User: The target is a bacterial thioredoxin: MAKYIDLTQDTIEQTIKEGVSLVDFWAPWCGPCRMIAPVIEQLAQDFEGKAKICKVNTEDEQDLTMKYGIRSVPTILFVKDGEVLDQIIGATSKAALEEKLNTYL
The starting design is a 94-residue minibinder: SNLSKRDEKLVRALRMFFRFVPLDGDFKEVRERVSEKHDKIKSKRAKEELLELLERFLERIEEKIKIEPKNREKRIELAKKVREFAKEIRKKIQ
Where do they meet?

Advisor: The binder's first helix lies against target loops bearing Trp29, Thr58, Glu59 and Ile70 to Val73, and against a target helix bearing Gln62 and Thr65. Its second helix also reaches the target's Trp29 and Glu59. All structures and outcomes here are computed predictions, with no lab measurement behind them.

User: I'm tempted to drop F20L from the panel. Would that mean missing a better binder?

Advisor: Binder Phe20, in the first helix, sits in a pocket formed by target Trp29, Thr58, Ile70, Arg71, Ser72 and Val73. Yes, keep this mutant: it is predicted to bind far better and becomes the parent, the design on which further changes are made. Leucine touches the same residues, and binder Arg19 now rests against target Arg71. The smaller, branched side chain probably fits the pocket more comfortably.

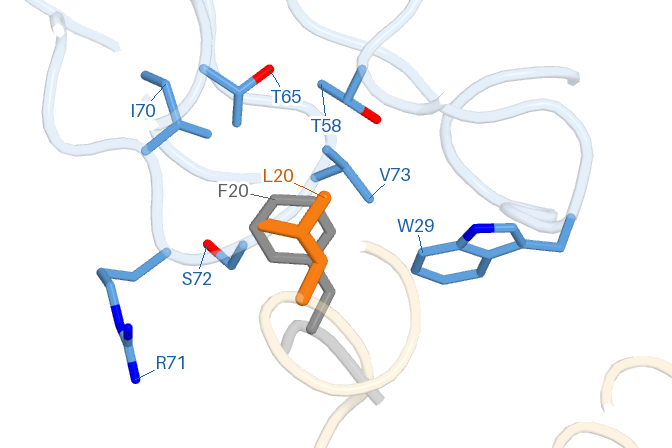
F20L, with the old side chain gray, the new one orange, and target residues including Trp29, Thr58 and Ile70 to Val73 blue. Only one of the repeated predictions is pictured each time, with dashes for its possible hydrogen bonds; a bond that most other predictions lack is treated as absent in the text.

User: How would you characterise the impact of L20E on the bound state?

Advisor: The parent's Leu20 fills that pocket. With glutamate, the modelled complex is greatly destabilised. The binder shifts, and Glu20 reaches only target Trp29 and Ser72. Some contacts form elsewhere, but binder Arg19 loses its hydrogen bond to the backbone of target Ile70. Burying a charge here is probably too costly.

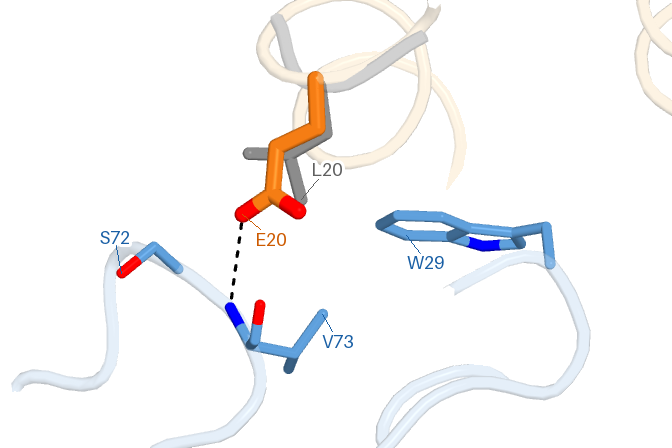
L20E near target Trp29, Ser72 and Val73, with the parent laid onto the mutant's pose.

User: Is this binder improved by R19Y?

Advisor: Binder Arg19, in the first helix, bonds to the backbone of target Ile70 and touches the like-charged target Arg71. It appears not; predicted binding is about the same, so arginine stays. Tyrosine keeps both contacts without the charge and adds target Met66. Elsewhere, target Glu59 gains contact with binder Met16 but loses a salt bridge to binder Lys37, so gains and losses may cancel.

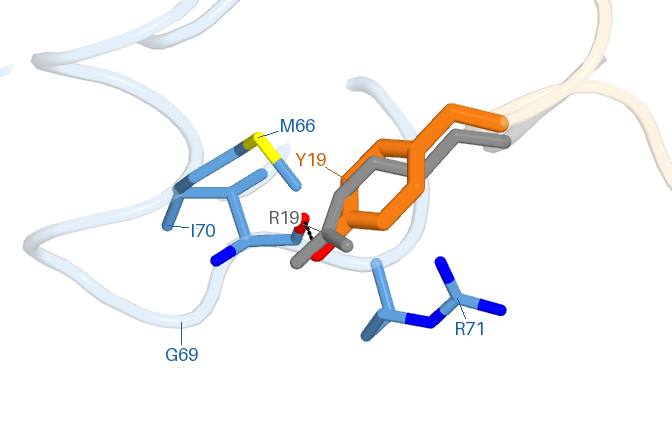
R19Y beside target Met66, Ile70 and Arg71.

User: Identify the impact of R19S on binding strength.

Advisor: Again the parent's Arg19 reaches target Ile70 and Arg71. Predicted binding strength decreases. Serine only grazes Arg71 and makes no hydrogen bond to Ile70, presumably because it is too short.

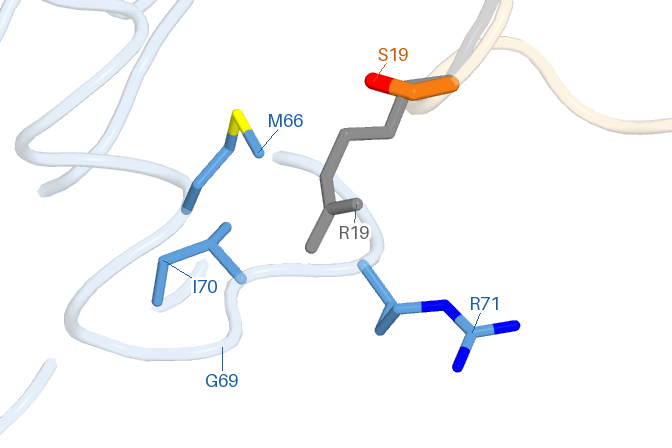
R19S beside target Met66, Ile70 and Arg71.

User: Were the binder to carry R19P, how would it fare against the parent?

Advisor: This replaces the same link to target Ile70 and Arg71, and the mutant is likely to fare far worse. It cannot be placed reliably on the target, so its contacts are unknown. Proline lacks the backbone amide hydrogen a helix uses, and may distort the binder just before Leu20.

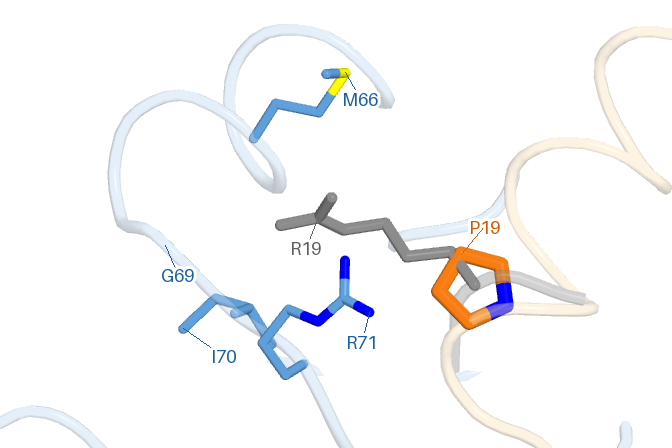
R19P laid onto the parent's pose, near target Met66, Ile70 and Arg71.

User: Would I miss a better binder by dropping F17Y?

Advisor: Binder Phe17, in the first helix, leans on target Trp29. No, the mutant is predicted to bind about the same, and phenylalanine stays. Tyrosine also meets Trp29, suggesting that the ring does the work and the hydroxyl adds little.

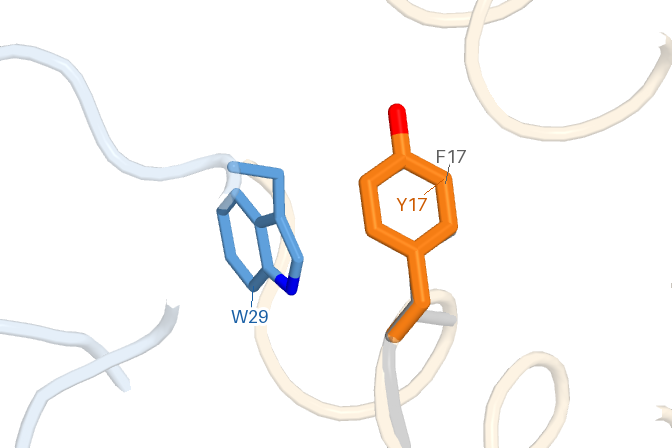
F17Y next to target Trp29.

User: What does L20M do to the bound state?

Advisor: Binder Leu20 contacts target Trp29, Thr58 and Ile70 to Val73. The bound state is predicted to be destabilised. Methionine keeps most of these neighbours but loses Ile70. It is hydrophobic too, but its flexible, unbranched chain may fill the pocket less snugly.

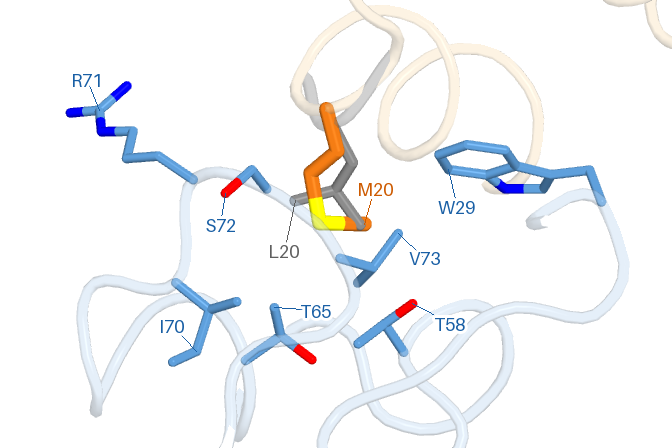
L20M among target Trp29, Thr58 and Ile70 to Val73.

User: Does L20W improve the binder?

Advisor: The parent's Leu20 is tucked between target Trp29 and the loop carrying Ile70. It appears not; predicted binding worsens sharply. No dependable bound arrangement emerges. Tryptophan is probably too bulky, consistent with leucine's advantage over phenylalanine.

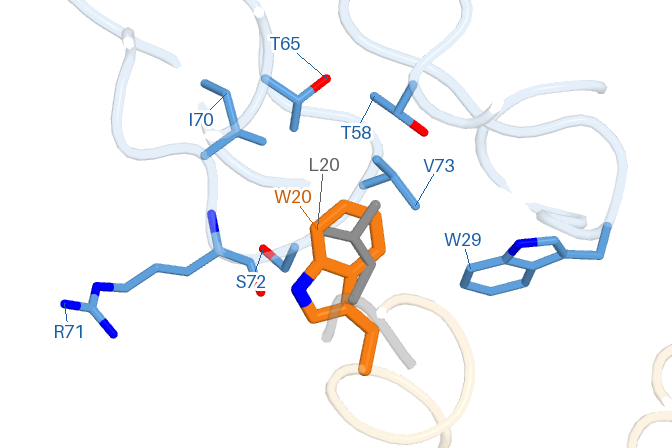
L20W with target Trp29, Thr58 and Ile70 to Val73.

User: Identify the effect of R33Y on binding strength.

Advisor: Binder Arg33, in the second helix, touches target Trp29 and forms a salt bridge with target Glu59. Computed binding strength increases, and this mutant becomes the parent. Tyrosine lies against both residues and hydrogen-bonds to Glu59, while binder Met16 and Arg19 gain contact with target Met66. The benefit may come from a closer overall fit once arginine is gone.

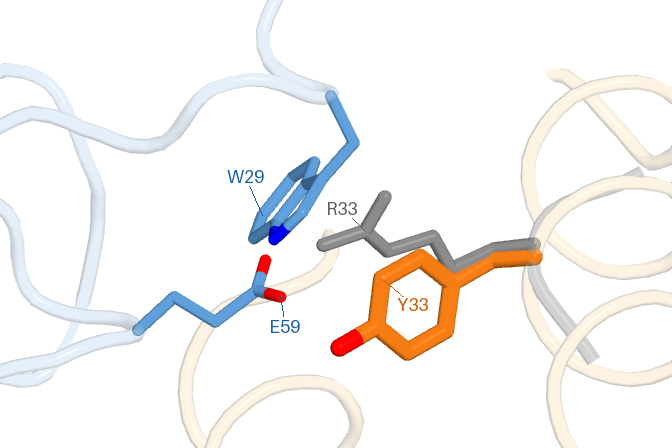
R33Y beside target Trp29 and Glu59.

User: Were this new parent to carry L20M, how would it fare?

Advisor: Its Leu20 still touches target Trp29, Thr58 and Ile70 to Val73. The mutant is likely worse than the parent. Methionine again misses Ile70, and binder Met16 and Arg19 lose target Met66. The apparent preference for leucine's shape holds in both backgrounds.

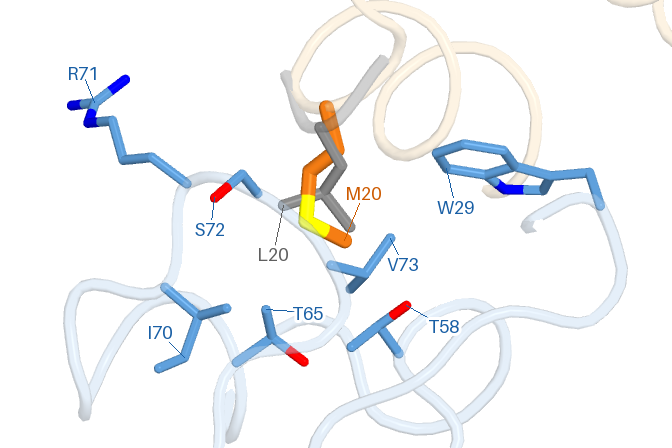
L20M in the Tyr33 parent, among target Trp29, Thr58 and Ile70 to Val73.

User: I'm tempted to drop E29V. Would I miss a better binder?

Advisor: Binder Glu29, in the second helix, lies against the target's Trp29. Yes, keep it; the mutant is predicted to bind better and becomes the parent. Valine touches the same residue, so the contacts alone don't explain the gain. A nonpolar side chain may simply suit the indole ring better than a charged one.

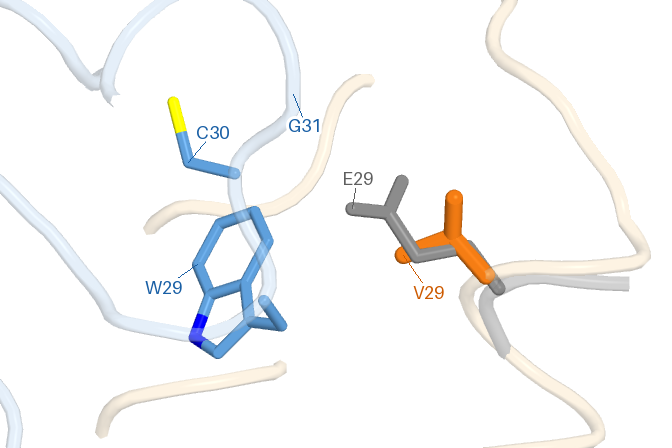
E29V near target Trp29, Cys30 and Gly31.

User: How would you characterise the bound state with Y33E?

Advisor: Binder Tyr33 touches target Trp29 and Glu59, hydrogen-bonding to the latter. The modelled stability is essentially unaltered, and tyrosine stays. Glutamate keeps the Trp29 contact but loses the bond and puts a like charge near Glu59. The contacts don't explain this tolerance, which cautions against crediting tyrosine's earlier gain to its hydrogen bond.

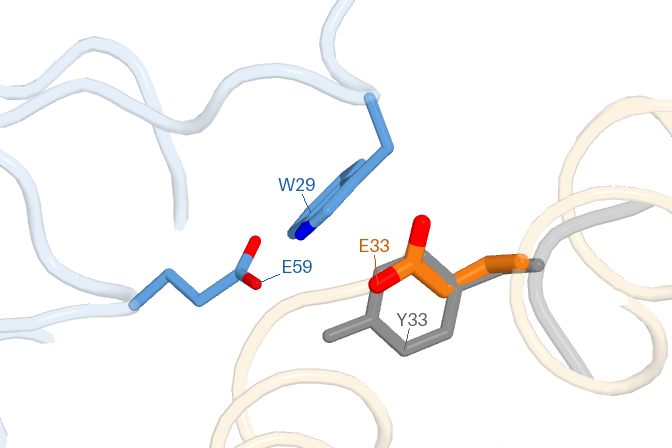
Y33E beside target Trp29 and Glu59.

User: Is the binder improved by F17V?

Advisor: The parent's Phe17 rests on target Trp29. It appears not; predicted binding worsens. Valine still touches Trp29, as binder Val30 now does, while binder Tyr33 gains target Pro28 and no longer lies against target Glu59. The smaller side chain probably leaves space that its neighbours fill imperfectly.

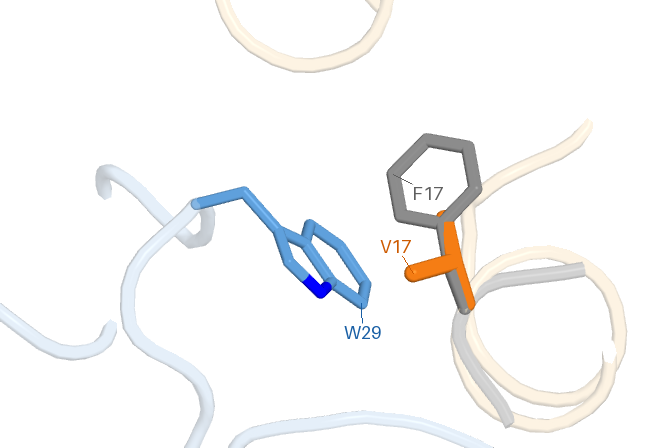
F17V next to target Trp29.

User: What is the impact of F17W on binding strength?

Advisor: This alters the same contact between binder Phe17 and target Trp29. Predicted binding strength decreases greatly. The new tryptophan reaches Trp29, but binder Tyr33 loses its packing against target Trp29 and Glu59, and binder Met16 loses target Thr58. The larger ring seems to crowd out its neighbours.

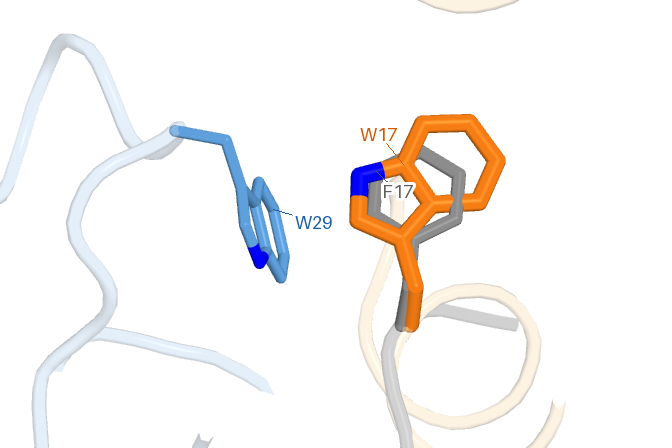
F17W next to target Trp29.

User: How would a binder carrying L20D fare relative to the parent?

Advisor: Binder Leu20 occupies the pocket between target Trp29, Thr58 and Ile70 to Val73. The mutant is likely far worse, and its position on the target is too uncertain to describe. As with glutamate, the probable cost is stripping water from a charged group.

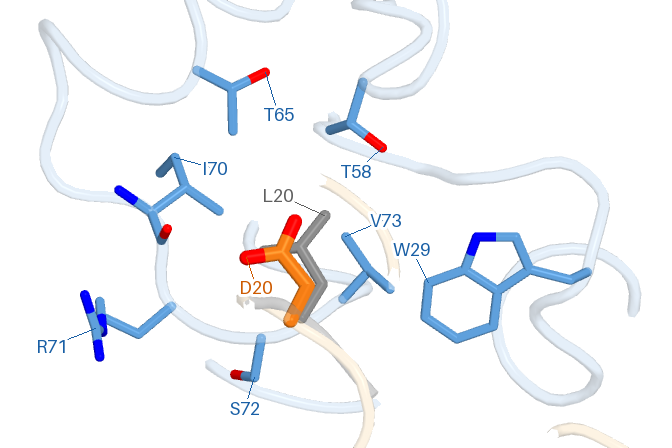
L20D laid onto the parent's pose, among target Trp29, Thr58 and Ile70 to Val73.

User: If I drop M16R from the panel, do I miss a better binder?

Advisor: Binder Met16, in the first helix, spans target Thr58, Gln62, Thr65 and Met66. No, drop it; predicted binding declines steeply. Arginine touches target Glu59 and Gln62, forms a salt bridge with Glu59 and hydrogen-bonds to the backbones of Thr58 and Glu59. Binder Arg19 also gains a hydrogen bond to target Thr65. These polar links apparently cannot repay the loss of methionine's fit against Thr65 and Met66.

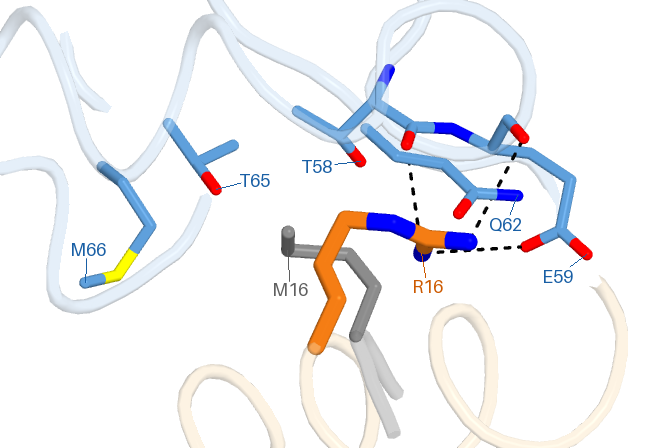
M16R among target Thr58, Glu59, Gln62, Thr65 and Met66.

User: Which design comes out best overall?

Advisor: The one carrying F20L/E29V/R33Y, which has a confidently modelled interface and is predicted to bind far better than the start: SNLSKRDEKLVRALRMFFRLVPLDGDFKVVREYVSEKHDKIKSKRAKEELLELLERFLERIEEKIKIEPKNREKRIELAKKVREFAKEIRKKIQ

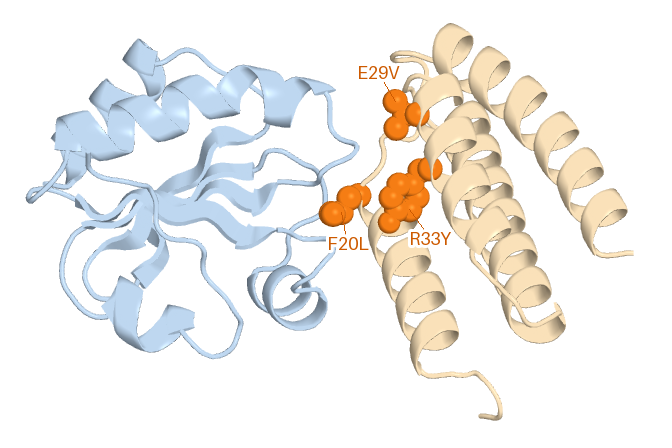
The whole final complex, with the target pale blue, the binder pale orange and the side chains changed by F20L/E29V/R33Y as orange spheres.

User: What does this target want from a binder?

Advisor: The predictions favor hydrophobic side chains of matching size. At binder position 20, leucine suits the pocket between target Trp29 and Ile70 to Val73 best of those tried. At position 16, methionine against the target helix is much preferred to arginine. Position 19 appears to need enough length to hydrogen-bond to the backbone of target Ile70, as arginine and tyrosine do.

Around target Trp29, the predictions favor phenylalanine or tyrosine at binder position 17 and valine over glutamate at 29. Position 33 is more permissive: tyrosine beats arginine, but glutamate does about as well as tyrosine.

They argue against acidic residues, aromatic rings or methionine at binder position 20, valine or tryptophan at 17, and serine or proline at 19. Extra polar bonds are not expected to help when they cost the packing at position 16.